The target was a cupin domain-containing protein from Desulfovibrionaceae.

Target sequence: MAGQQDQSPHYAIAGRQSIVETPDVRVTLMTLAPGEATPWHSHSAITDTAFRLDGEVEVQAREPEEAIRLLPGEPCRMEPGRAHRVVNAGQTHCRFLLVQGVGPYDFLKV

Starting nanobody (VHH), numbered sequentially along the chain: QVQLVETGGGLVQPGGSLKLSCAASGSISSFAYVGWYRQAPGKQRELVATMDTLFGTSSEDSVKGRFTISRDNAKNTVYLQMNSLKPEDTAVYYCNADLGRIDEPDYWGQGTQVTVSS

Co-folded model of the target and the binder:
Amino acid sequence: MAGQQDQSPHYAIAGRQSIVETPDVRVTLMTLAPGEATPWHSHSAITDTAFRLDGEVEVQAREPEEAIRLLPGEPCRMEPGRAHRVVNAGQTHCRFLLVQGVGPYDFLKV
Amino acid sequence: QVQLVETGGGLVQPGGSLKLSCAASGSISSFAYVGWYRQAPGKQRELVATMDTLFGTSSEDSVKGRFTISRDNAKNTVYLQMNSLKPEDTAVYYCNADLGRIDEPDYWGQGTQVTVSS
């Protein structure tokens, strides 16, 4: 019943749909409203790979600082240990597919 | 802007319980992340427990089984239930929250003192 955490009446993040969830690989469809971003974070073991589906999606990272506007069909990878966030860079809702793996998942707020 | 207020601290004997609250000021706001941290005198601040909208809750090994983080969505308040308290749990407890908004940093409360003493 891990999905029961989404009982909040007001999400900070507009949408999240789990497509695949296993001990070592996760695939999630993310939706961000205008003005939204994921928290800055890193992962100790997994790589985040993001694919833009629609709207304007930007991945921001540190060390080195980068801001990567996603193009359709182009993967954007964030290796373990690298702080990053995903930002809605537009004025409409955006969506991206987030592929996380291979390895144990964690979420390290930075 | 948003202000976080911790309440529920106090003096308690070993083995006792306390429930800390972290509430945001103003209108109801959703959190993308809440972390409870603590800082004992002379020590670095350490993470105790987290709750995020992506993957749920976790707690650090030193408090696992004793501390539980939970949320009251109607009140937009996050709690830290602390059971089986030990003297080494004595610290100022802080909540840290990220609202998931591009233009805002994460926020910290001013802290609430927990003292576990016989």
């Amino acid at each position: 019943m891990a999905g029961q955490q989404d009982q909040s009446p007001h999400y900070a993040i507009a949408g999240r749909q789990s497509i695949v969830e296993t001990p070592d690989v996760r695939v999630t469809l993310m939706t961000l409203a205008p003005g939204e971003a994921t928290p800055w974070h890193s992962h100790s073991a997994i790589t985040d790979t993001a694919f833009r589906l629609d709207g304007e999606v930007e991945v921001q990272a540190r060390e080195p600082e980068e801001a990567i506007r996603l193009l359709p069909g182009e993967p954007c990878r964030m290796e373990p240990g690298r702080a990053h966030r995903v930002v809605n860079a537009g004025q409409t809702h955006c969506r991206f597919l987030l592929v996380q793996g291979v390895g144990p998942y964690d979420f390290l707020k930075v | 802007q948003v202000q976080l207020v911790e309440t529920g601290g106090g003096l308690v004997q070993p083995g006792g319980s306390l429930k800390l609250s972290c509430a945001a000021s103003g209108s109801i706001s959703s959190f993308a992340y809440v972390g409870w941290y603590r800082q004992a005198p002379g020590k670095q601040r350490e993470l105790v427990a987290t709750m995020d909208t992506l993957f749920g809750t976790s707690s650090e090994d030193s408090v696992k089984g004793r501390f539980t983080i939970s949320r009251d969505n109607a009140k937009n308040t996050v709690y830290l239930q602390m059971n089986s308290l030990k003297p080494e749990d004595t610290a100022v407890y802080y909540c840290n929250a990220d609202l998931g908004r591009i233009d805002e940093p994460d926020y910290w409360g001013q802290g609430t003192q927990v003292t576990v003493s016989s």

Nothing was measured in a lab, so every structure and every effect on binding here is a computed prediction.

In round 1, the Y33→N + L54→V variant of the binder was predicted to lose much of its affinity. In the template, here the starting nanobody, Y33 of CDR1 lay against target F107 and K109. L54 of CDR2 touched target M30 and F107, and its backbone hydrogen-bonded to target R16. The variant could not be placed reliably. Both replacements were smaller, so they may have left this largely nonpolar patch poorly covered.

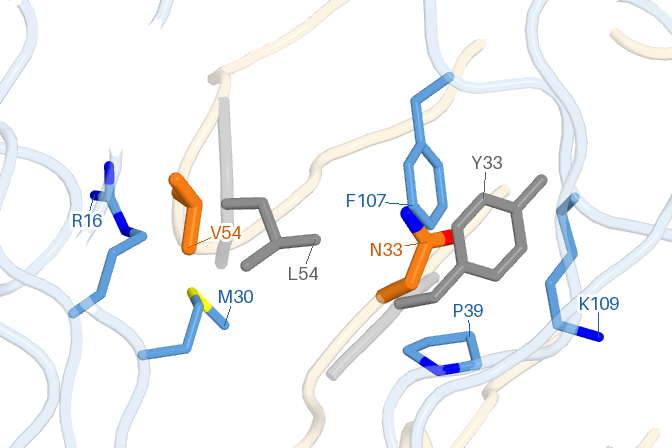
Y33→N + L54→V laid onto the template's pose near target R16, M30, F107 and K109, with old side chains gray, new ones orange and target residues blue. In every panel, a dashed line is a polar contact in that particular model; the description keeps to bonds found in a majority of the models.

The binder bearing S30→R + F31→L, in round 2, was predicted to stick to the target less well than the template. In CDR1, S30 had hydrogen-bonded to the backbone of target H10 and Y11, while F31 only grazed target A12. No dependable pose emerged. A long arginine might not fit where serine nestled against this target loop, though losing the ring at binder position 31 could also have mattered.

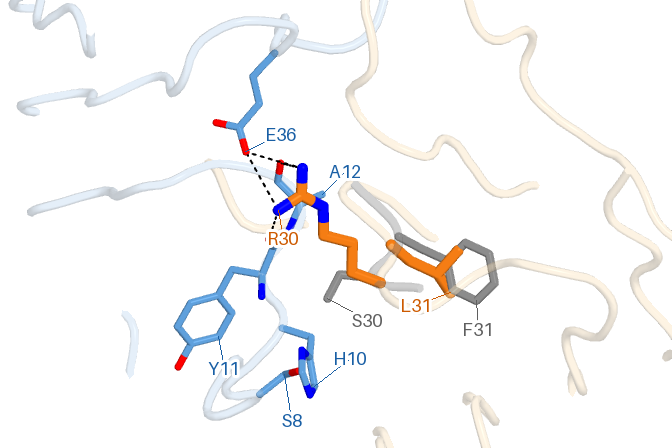
S30→R + F31→L beside target H10, Y11 and A12.

Benchmarked against the template, round 3's A32→G + I102→Y variant ranked far lower for predicted binding. A32 of CDR1 had sat against target I13 and P39. I102 of CDR3 had rested on target G35, E36 and V87, with backbone hydrogen bonds to G35 and R85. The new binding mode was uncertain. Glycine removed a methyl group and tyrosine added a large ring, and either could have spoiled a close fit.

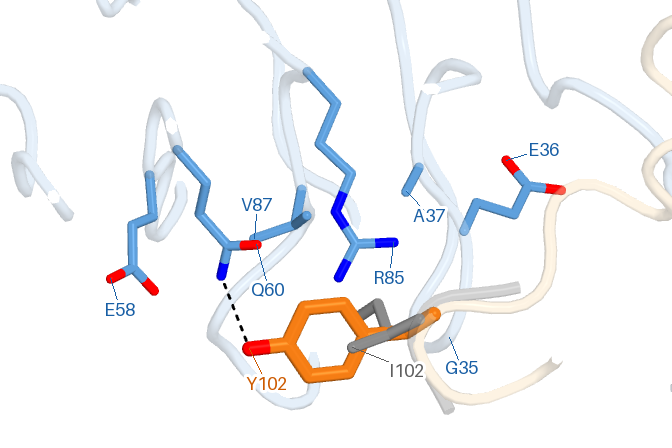
I102→Y near target G35, E36, R85 and V87.

The I28→L + Y33→I variant of round 4 was expected to bind far less tightly than the template, and its position on the target was unresolved. I28 of CDR1 had made no lasting contact, so suspicion fell on the loss of Y33. Isoleucine remained hydrophobic but lacked the flat ring that had lain against target F107 and K109.

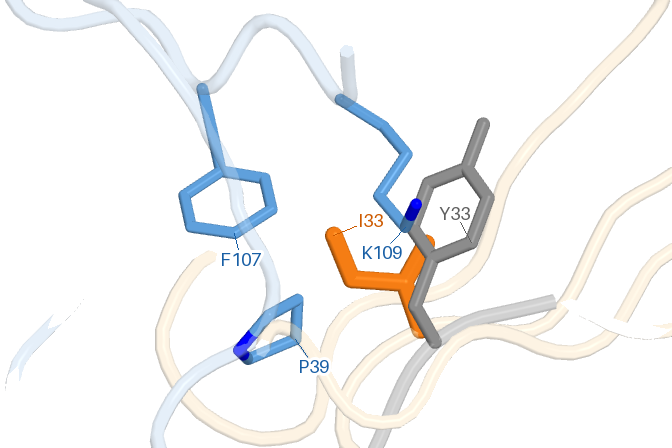
Y33→I laid onto the template's pose near target P39, F107 and K109.

Round 5 compared F31→L + D98→L + G100→F with the template, and the computed outcome was strongly negative for binding. Binder F31 had hardly touched the target. In CDR3, however, D98 had contacted target P39 and formed a salt bridge with K109, and G100 had made a backbone-to-backbone hydrogen bond with target A37. Leucine could not pair with lysine, and phenylalanine may have held the backbones apart, but no reliable pose was available to check.

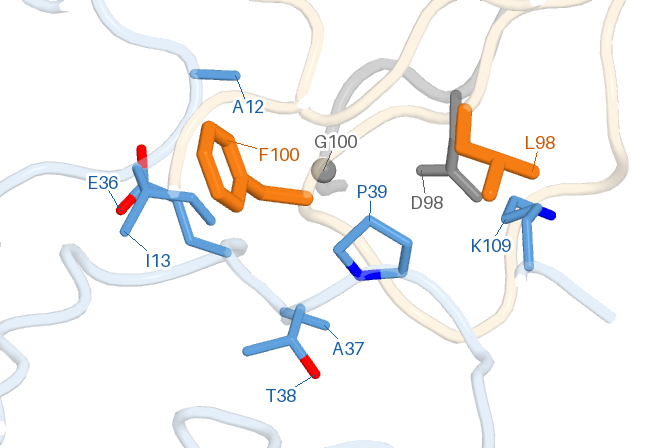
D98→L + G100→F laid onto the template's pose near target A37, P39 and K109.

Round 6 modeled D52→N + L54→E + G100→S, which appeared to impair binding severely and left the pose in doubt. D52 of CDR2 had lain against target F107, and asparagine kept its size without its charge. Glutamate brought a charge to where binder L54 had met nonpolar target M30 and F107. Serine added a side chain where binder G100 had approached target A37. Any of these could have been responsible.

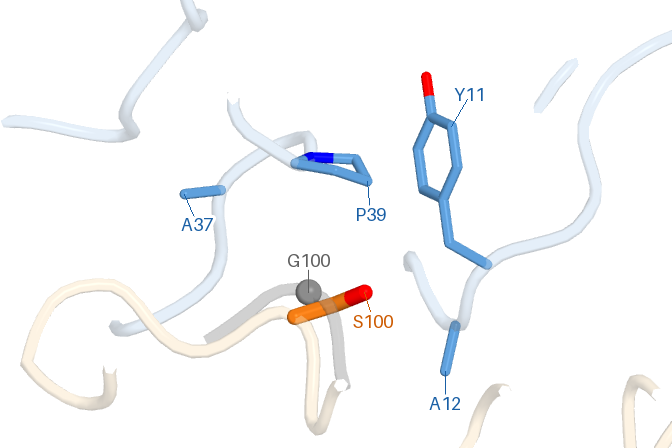
G100→S near target A12, A37 and P39.

In round 7, the Y33→M + D98→S + G100→S variant was predicted to lose affinity sharply, with no trustworthy placement. Binder Y33 and D98 had both engaged target K109, one by packing and one by charge. Removing the ring and the acid together probably weakened that hold, and serine may again have crowded the backbone contact with target A37.

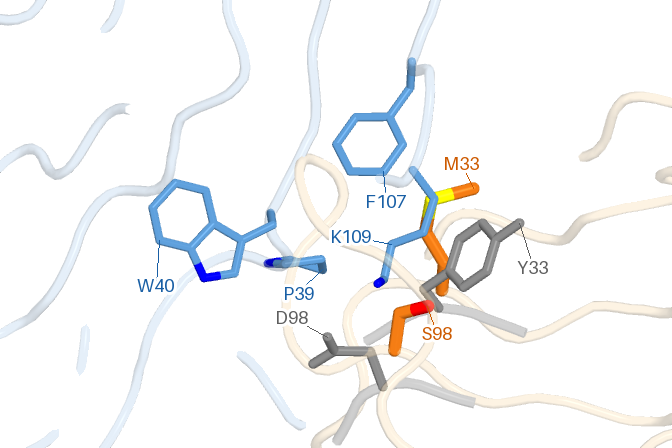
Y33→M + D98→S laid onto the template's pose near target P39, F107 and K109.

The binder bearing G56→F + T57→A, in round 8, was predicted to stick better than the template. Neither CDR2 position had touched the target consistently. A57 still did not, but F56 now lay against target R26 and Y105, whose flat guanidinium group and ring suit an aromatic partner.

The pose also shifted. Binder D52 gained packing and a hydrogen bond with target Y105, and binder L54 reached target T28. Binder F55 left Y105, and the hydrogen bonds from binder S30 to target H10 and from binder L54 to target R16 were lost. The added ring was the likelier cause of the gain, though it was not tested alone. This variant became the template.

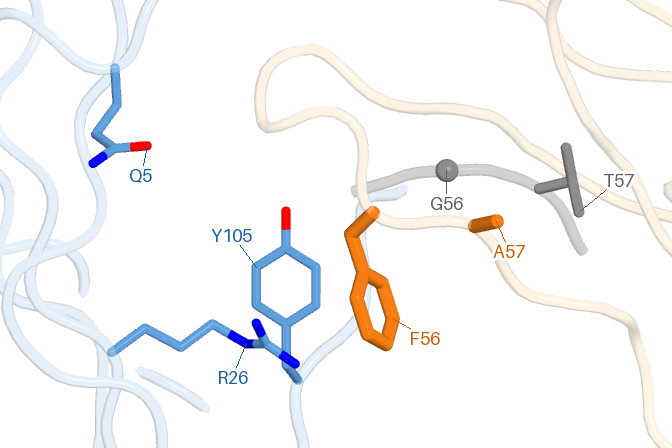
G56→F + T57→A near target Q5, R26 and Y105.

Against the new template, round 9's F31→L + D52→A variant ranked far lower for predicted binding and had no well-defined pose. Binder F31 still only brushed target A12, whereas binder D52 now hydrogen-bonded to target Y105 and lay against Y105 and F107. Alanine could not make that bond, a plausible cost, although F31 may have helped shape CDR1.

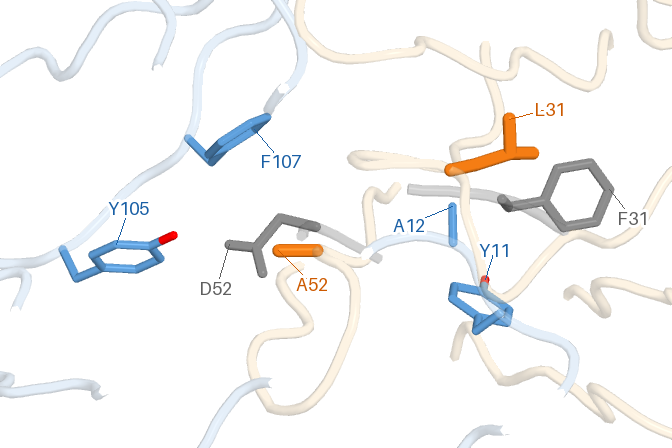
F31→L + D52→A laid onto the template's pose near target A12, Y105 and F107.

The A32→M + D98→E variant of round 10 was expected to bind far less tightly than the template. Binder A32 had fitted against target I13 and P39, and binder D98 against P39 and K109. Both side chains grew, and the complex could not be modeled with confidence. Keeping the negative charge was not enough in this pairing, perhaps because there was little spare room around P39.

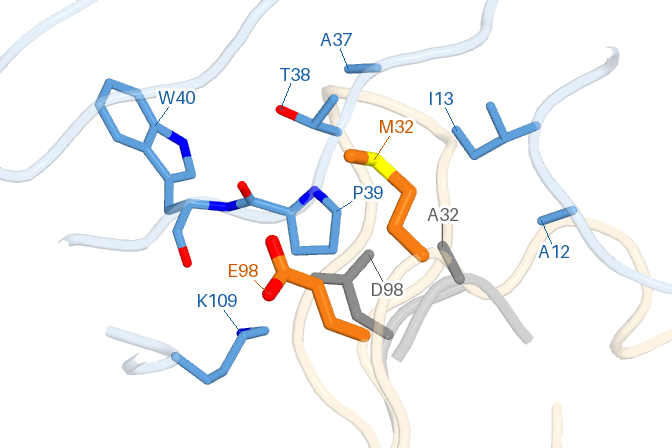
A32→M + D98→E laid onto the template's pose near target I13, P39 and K109.

For F55→I + I102→Q in round 11, the computed outcome was strongly negative for binding, and the pose was unreliable. F55 of CDR2 had rested on target R16, and isoleucine replaced its ring with a chain branched close to the backbone. Glutamine could in principle keep the backbone hydrogen bonds of binder I102, but was probably a poorer partner for nonpolar target V87.

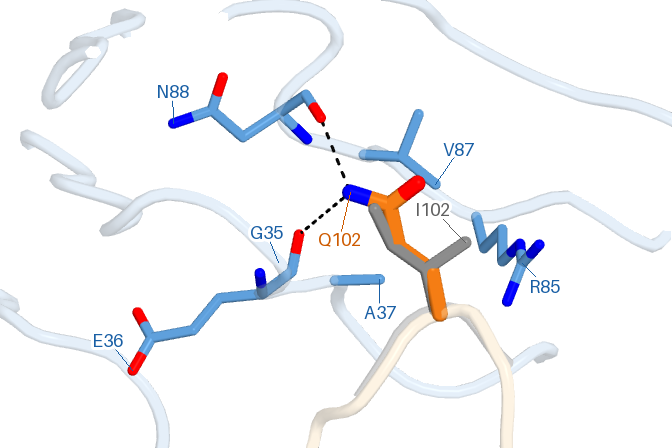
I102→Q near target G35, E36, R85 and V87.

Round 12 modeled D52→F + R101→H, which appeared to impair binding greatly and yielded no credible placement. R101 of CDR3 had only skimmed target G35, E36, A37 and R85. The more evident loss was at binder position 52, where phenylalanine added bulk and could not reproduce the hydrogen bond to target Y105.

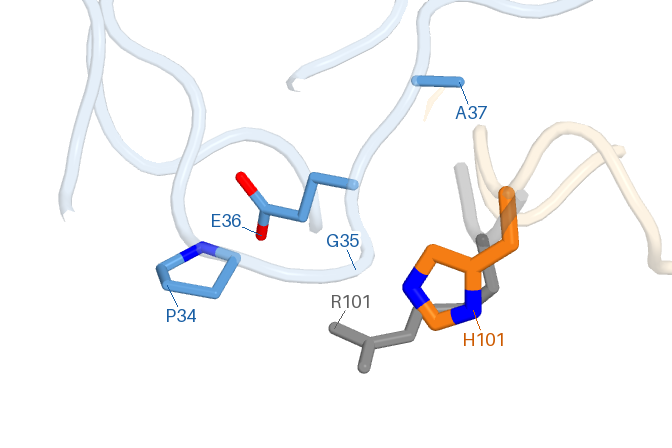
R101→H laid onto the template's pose near target G35, E36 and A37.

In round 13, the F31→Q + F55→D variant was predicted to lose much of its affinity. Binder F31 had made little contact, and binder F55 had lain on target R16. Aspartate might have been expected to pair with that arginine, but no convincing pose formed. Replacing two rings with polar groups may have cost packing, either at the interface or within the binder's loops.

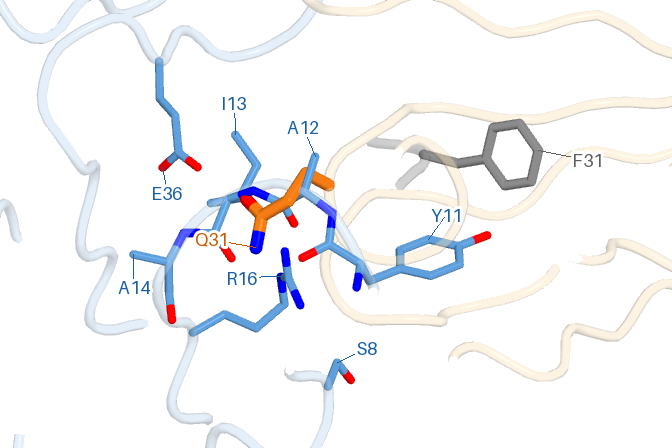
F31→Q laid onto the template's pose near target Y11, A12 and R16.

The binder bearing I28→G + S29→A + F55→L, in round 14, was predicted to stick better than the template. In CDR1, I28 had been off the interface and S29 had just brushed target H10, and neither replacement made a steady contact. Binder L55 kept the packing on target R16 and added target Y11, while binder S30 gained hydrogen bonds to the backbone of target H10 and A12. Leucine may have fitted better than the ring, or the smaller CDR1 residues may have let their loop settle. All three substitutions passed into the template.

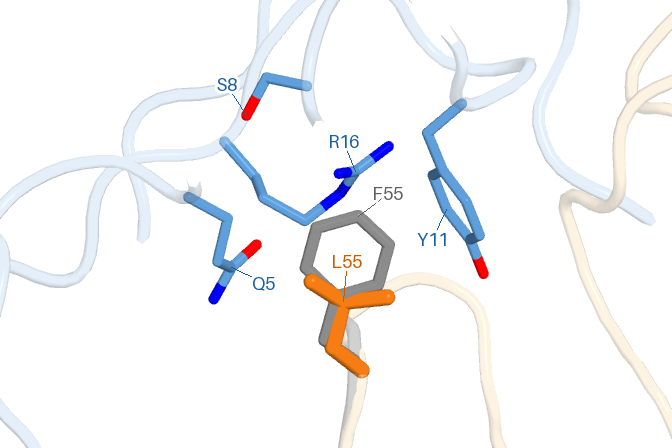
F55→L near target Y11 and R16.

Benchmarked against that template, round 15's S30→G + Y33→L + L55→W variant ranked far lower for predicted binding. Binder G30 lost the serine's hydrogen bonds and only grazed target H10, Y11 and A12. Binder L33 still touched target P39, F107 and K109, as the tyrosine had, and binder W55 kept target R16 but lost Y11.

Elsewhere, binder F31 lost a backbone hydrogen bond with target A12, framework R71 left target Y11, and binder D98 stopped packing on target K109. The grip seemed to have loosened on both the Y11 loop and K109, with no single substitution clearly to blame.

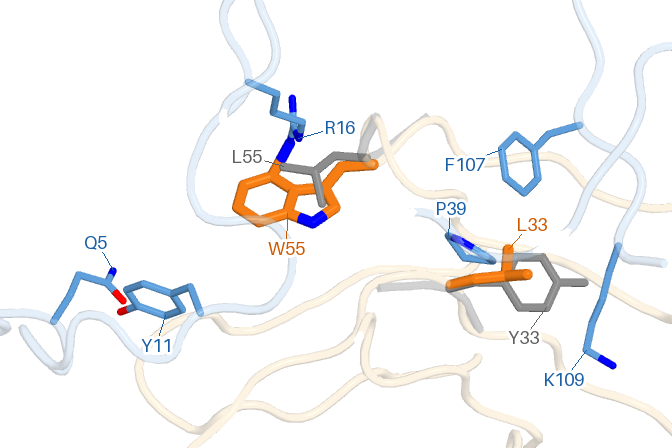
Y33→L + L55→W near target Y11, R16, F107 and K109.

The A32→E + D52→F + L55→S variant of round 16 was expected to bind far less tightly than the template, and its pose was unresolved. Glutamate put a charge where binder A32 had met nonpolar target I13 and P39. Phenylalanine again removed the group that hydrogen-bonded to target Y105, and serine offered little of leucine's surface for target Y11 and R16. Each was a plausible liability.

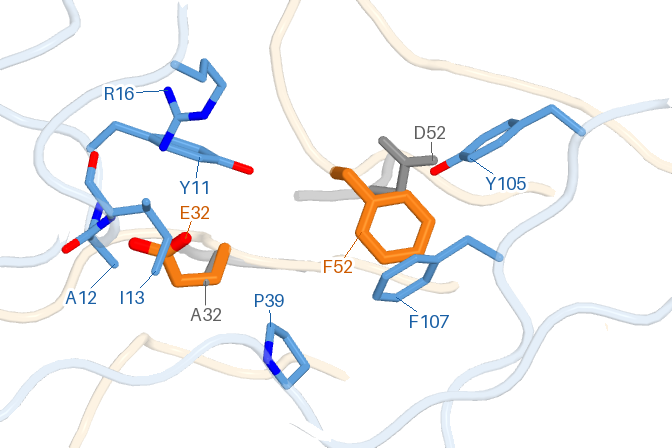
A32→E + D52→F laid onto the template's pose near target I13, P39, Y105 and F107.

For A29→S + T53→F in round 17, the computed outcome was positive for binding. Restoring serine at binder position 29 added no steady contact. T53 of CDR2 had touched target P39 and F107, with a backbone hydrogen bond to R16. F53 kept these and also reached target M30, T38, H41 and L98, apparently filling a largely hydrophobic hollow. That packing seemed to outweigh the loss of the hydrogen bonds from binder S30 and F31 to the backbone of target H10 and A12. Both substitutions were kept.

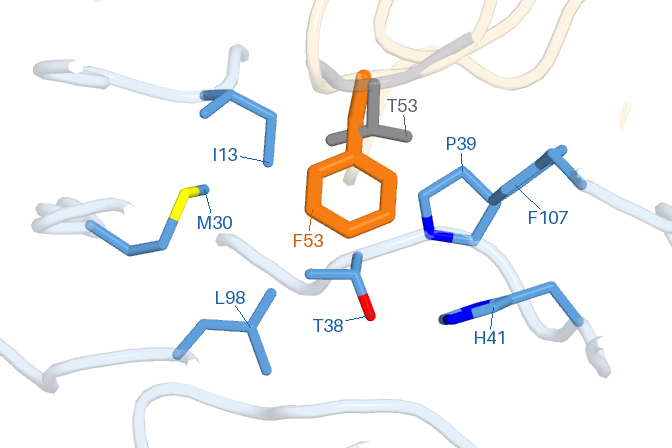
T53→F among target M30, T38, P39, H41, L98 and F107.

The round 17 design was the best overall, with a confidently modeled interface and far better predicted binding than the start. It carried I28→G + T53→F + F55→L + G56→F + T57→A.

Final sequence: QVQLVETGGGLVQPGGSLKLSCAASGSGSSFAYVGWYRQAPGKQRELVATMDFLLFASSEDSVKGRFTISRDNAKNTVYLQMNSLKPEDTAVYYCNADLGRIDEPDYWGQGTQVTVSS

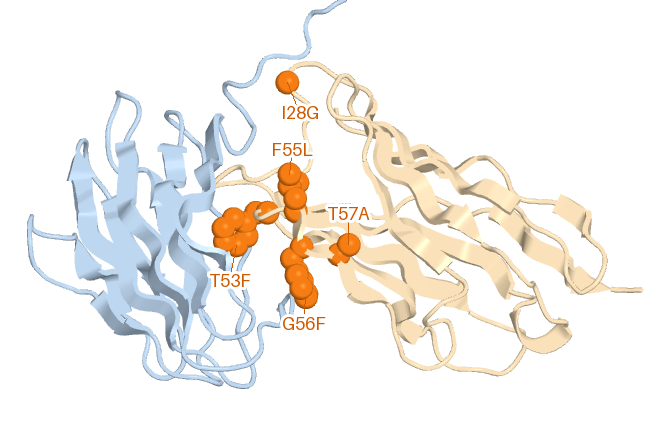
The final complex, with the target pale blue, the binder pale orange and side chains that differ from the start as orange spheres.

Because substitutions always came in groups, the preferences at single positions remained inferences. The predictions favored a hydrophobic CDR2: phenylalanine at binder position 53 among target M30, P39, L98 and F107, leucine at 54 on target T28 and M30, leucine at 55 on target R16, and phenylalanine at 56 on target Y105. Beside them, they favored keeping binder D52 as a hydrogen-bond partner for Y105.

Outside CDR2, they favored a small alanine at binder position 32 against target I13 and P39, and tyrosine at 33 against target F107 and K109. In CDR3, they favored D98 and D106 for salt bridges to target K109, with G100 and I102 holding the backbone against target A37 and G35, and the isoleucine covering target V87. The CDR1 hydrogen bonds to the target's H10 to A12 loop appeared dispensable when packing improved elsewhere.

The predictions disfavored combinations that removed the ring at binder position 33, altered the aspartates at 52 or 98, resized 32 or 100, replaced the isoleucine at 102, or put polar side chains at 54 or 55. What they favored was added nonpolar contact from CDR2, with those anchors left intact.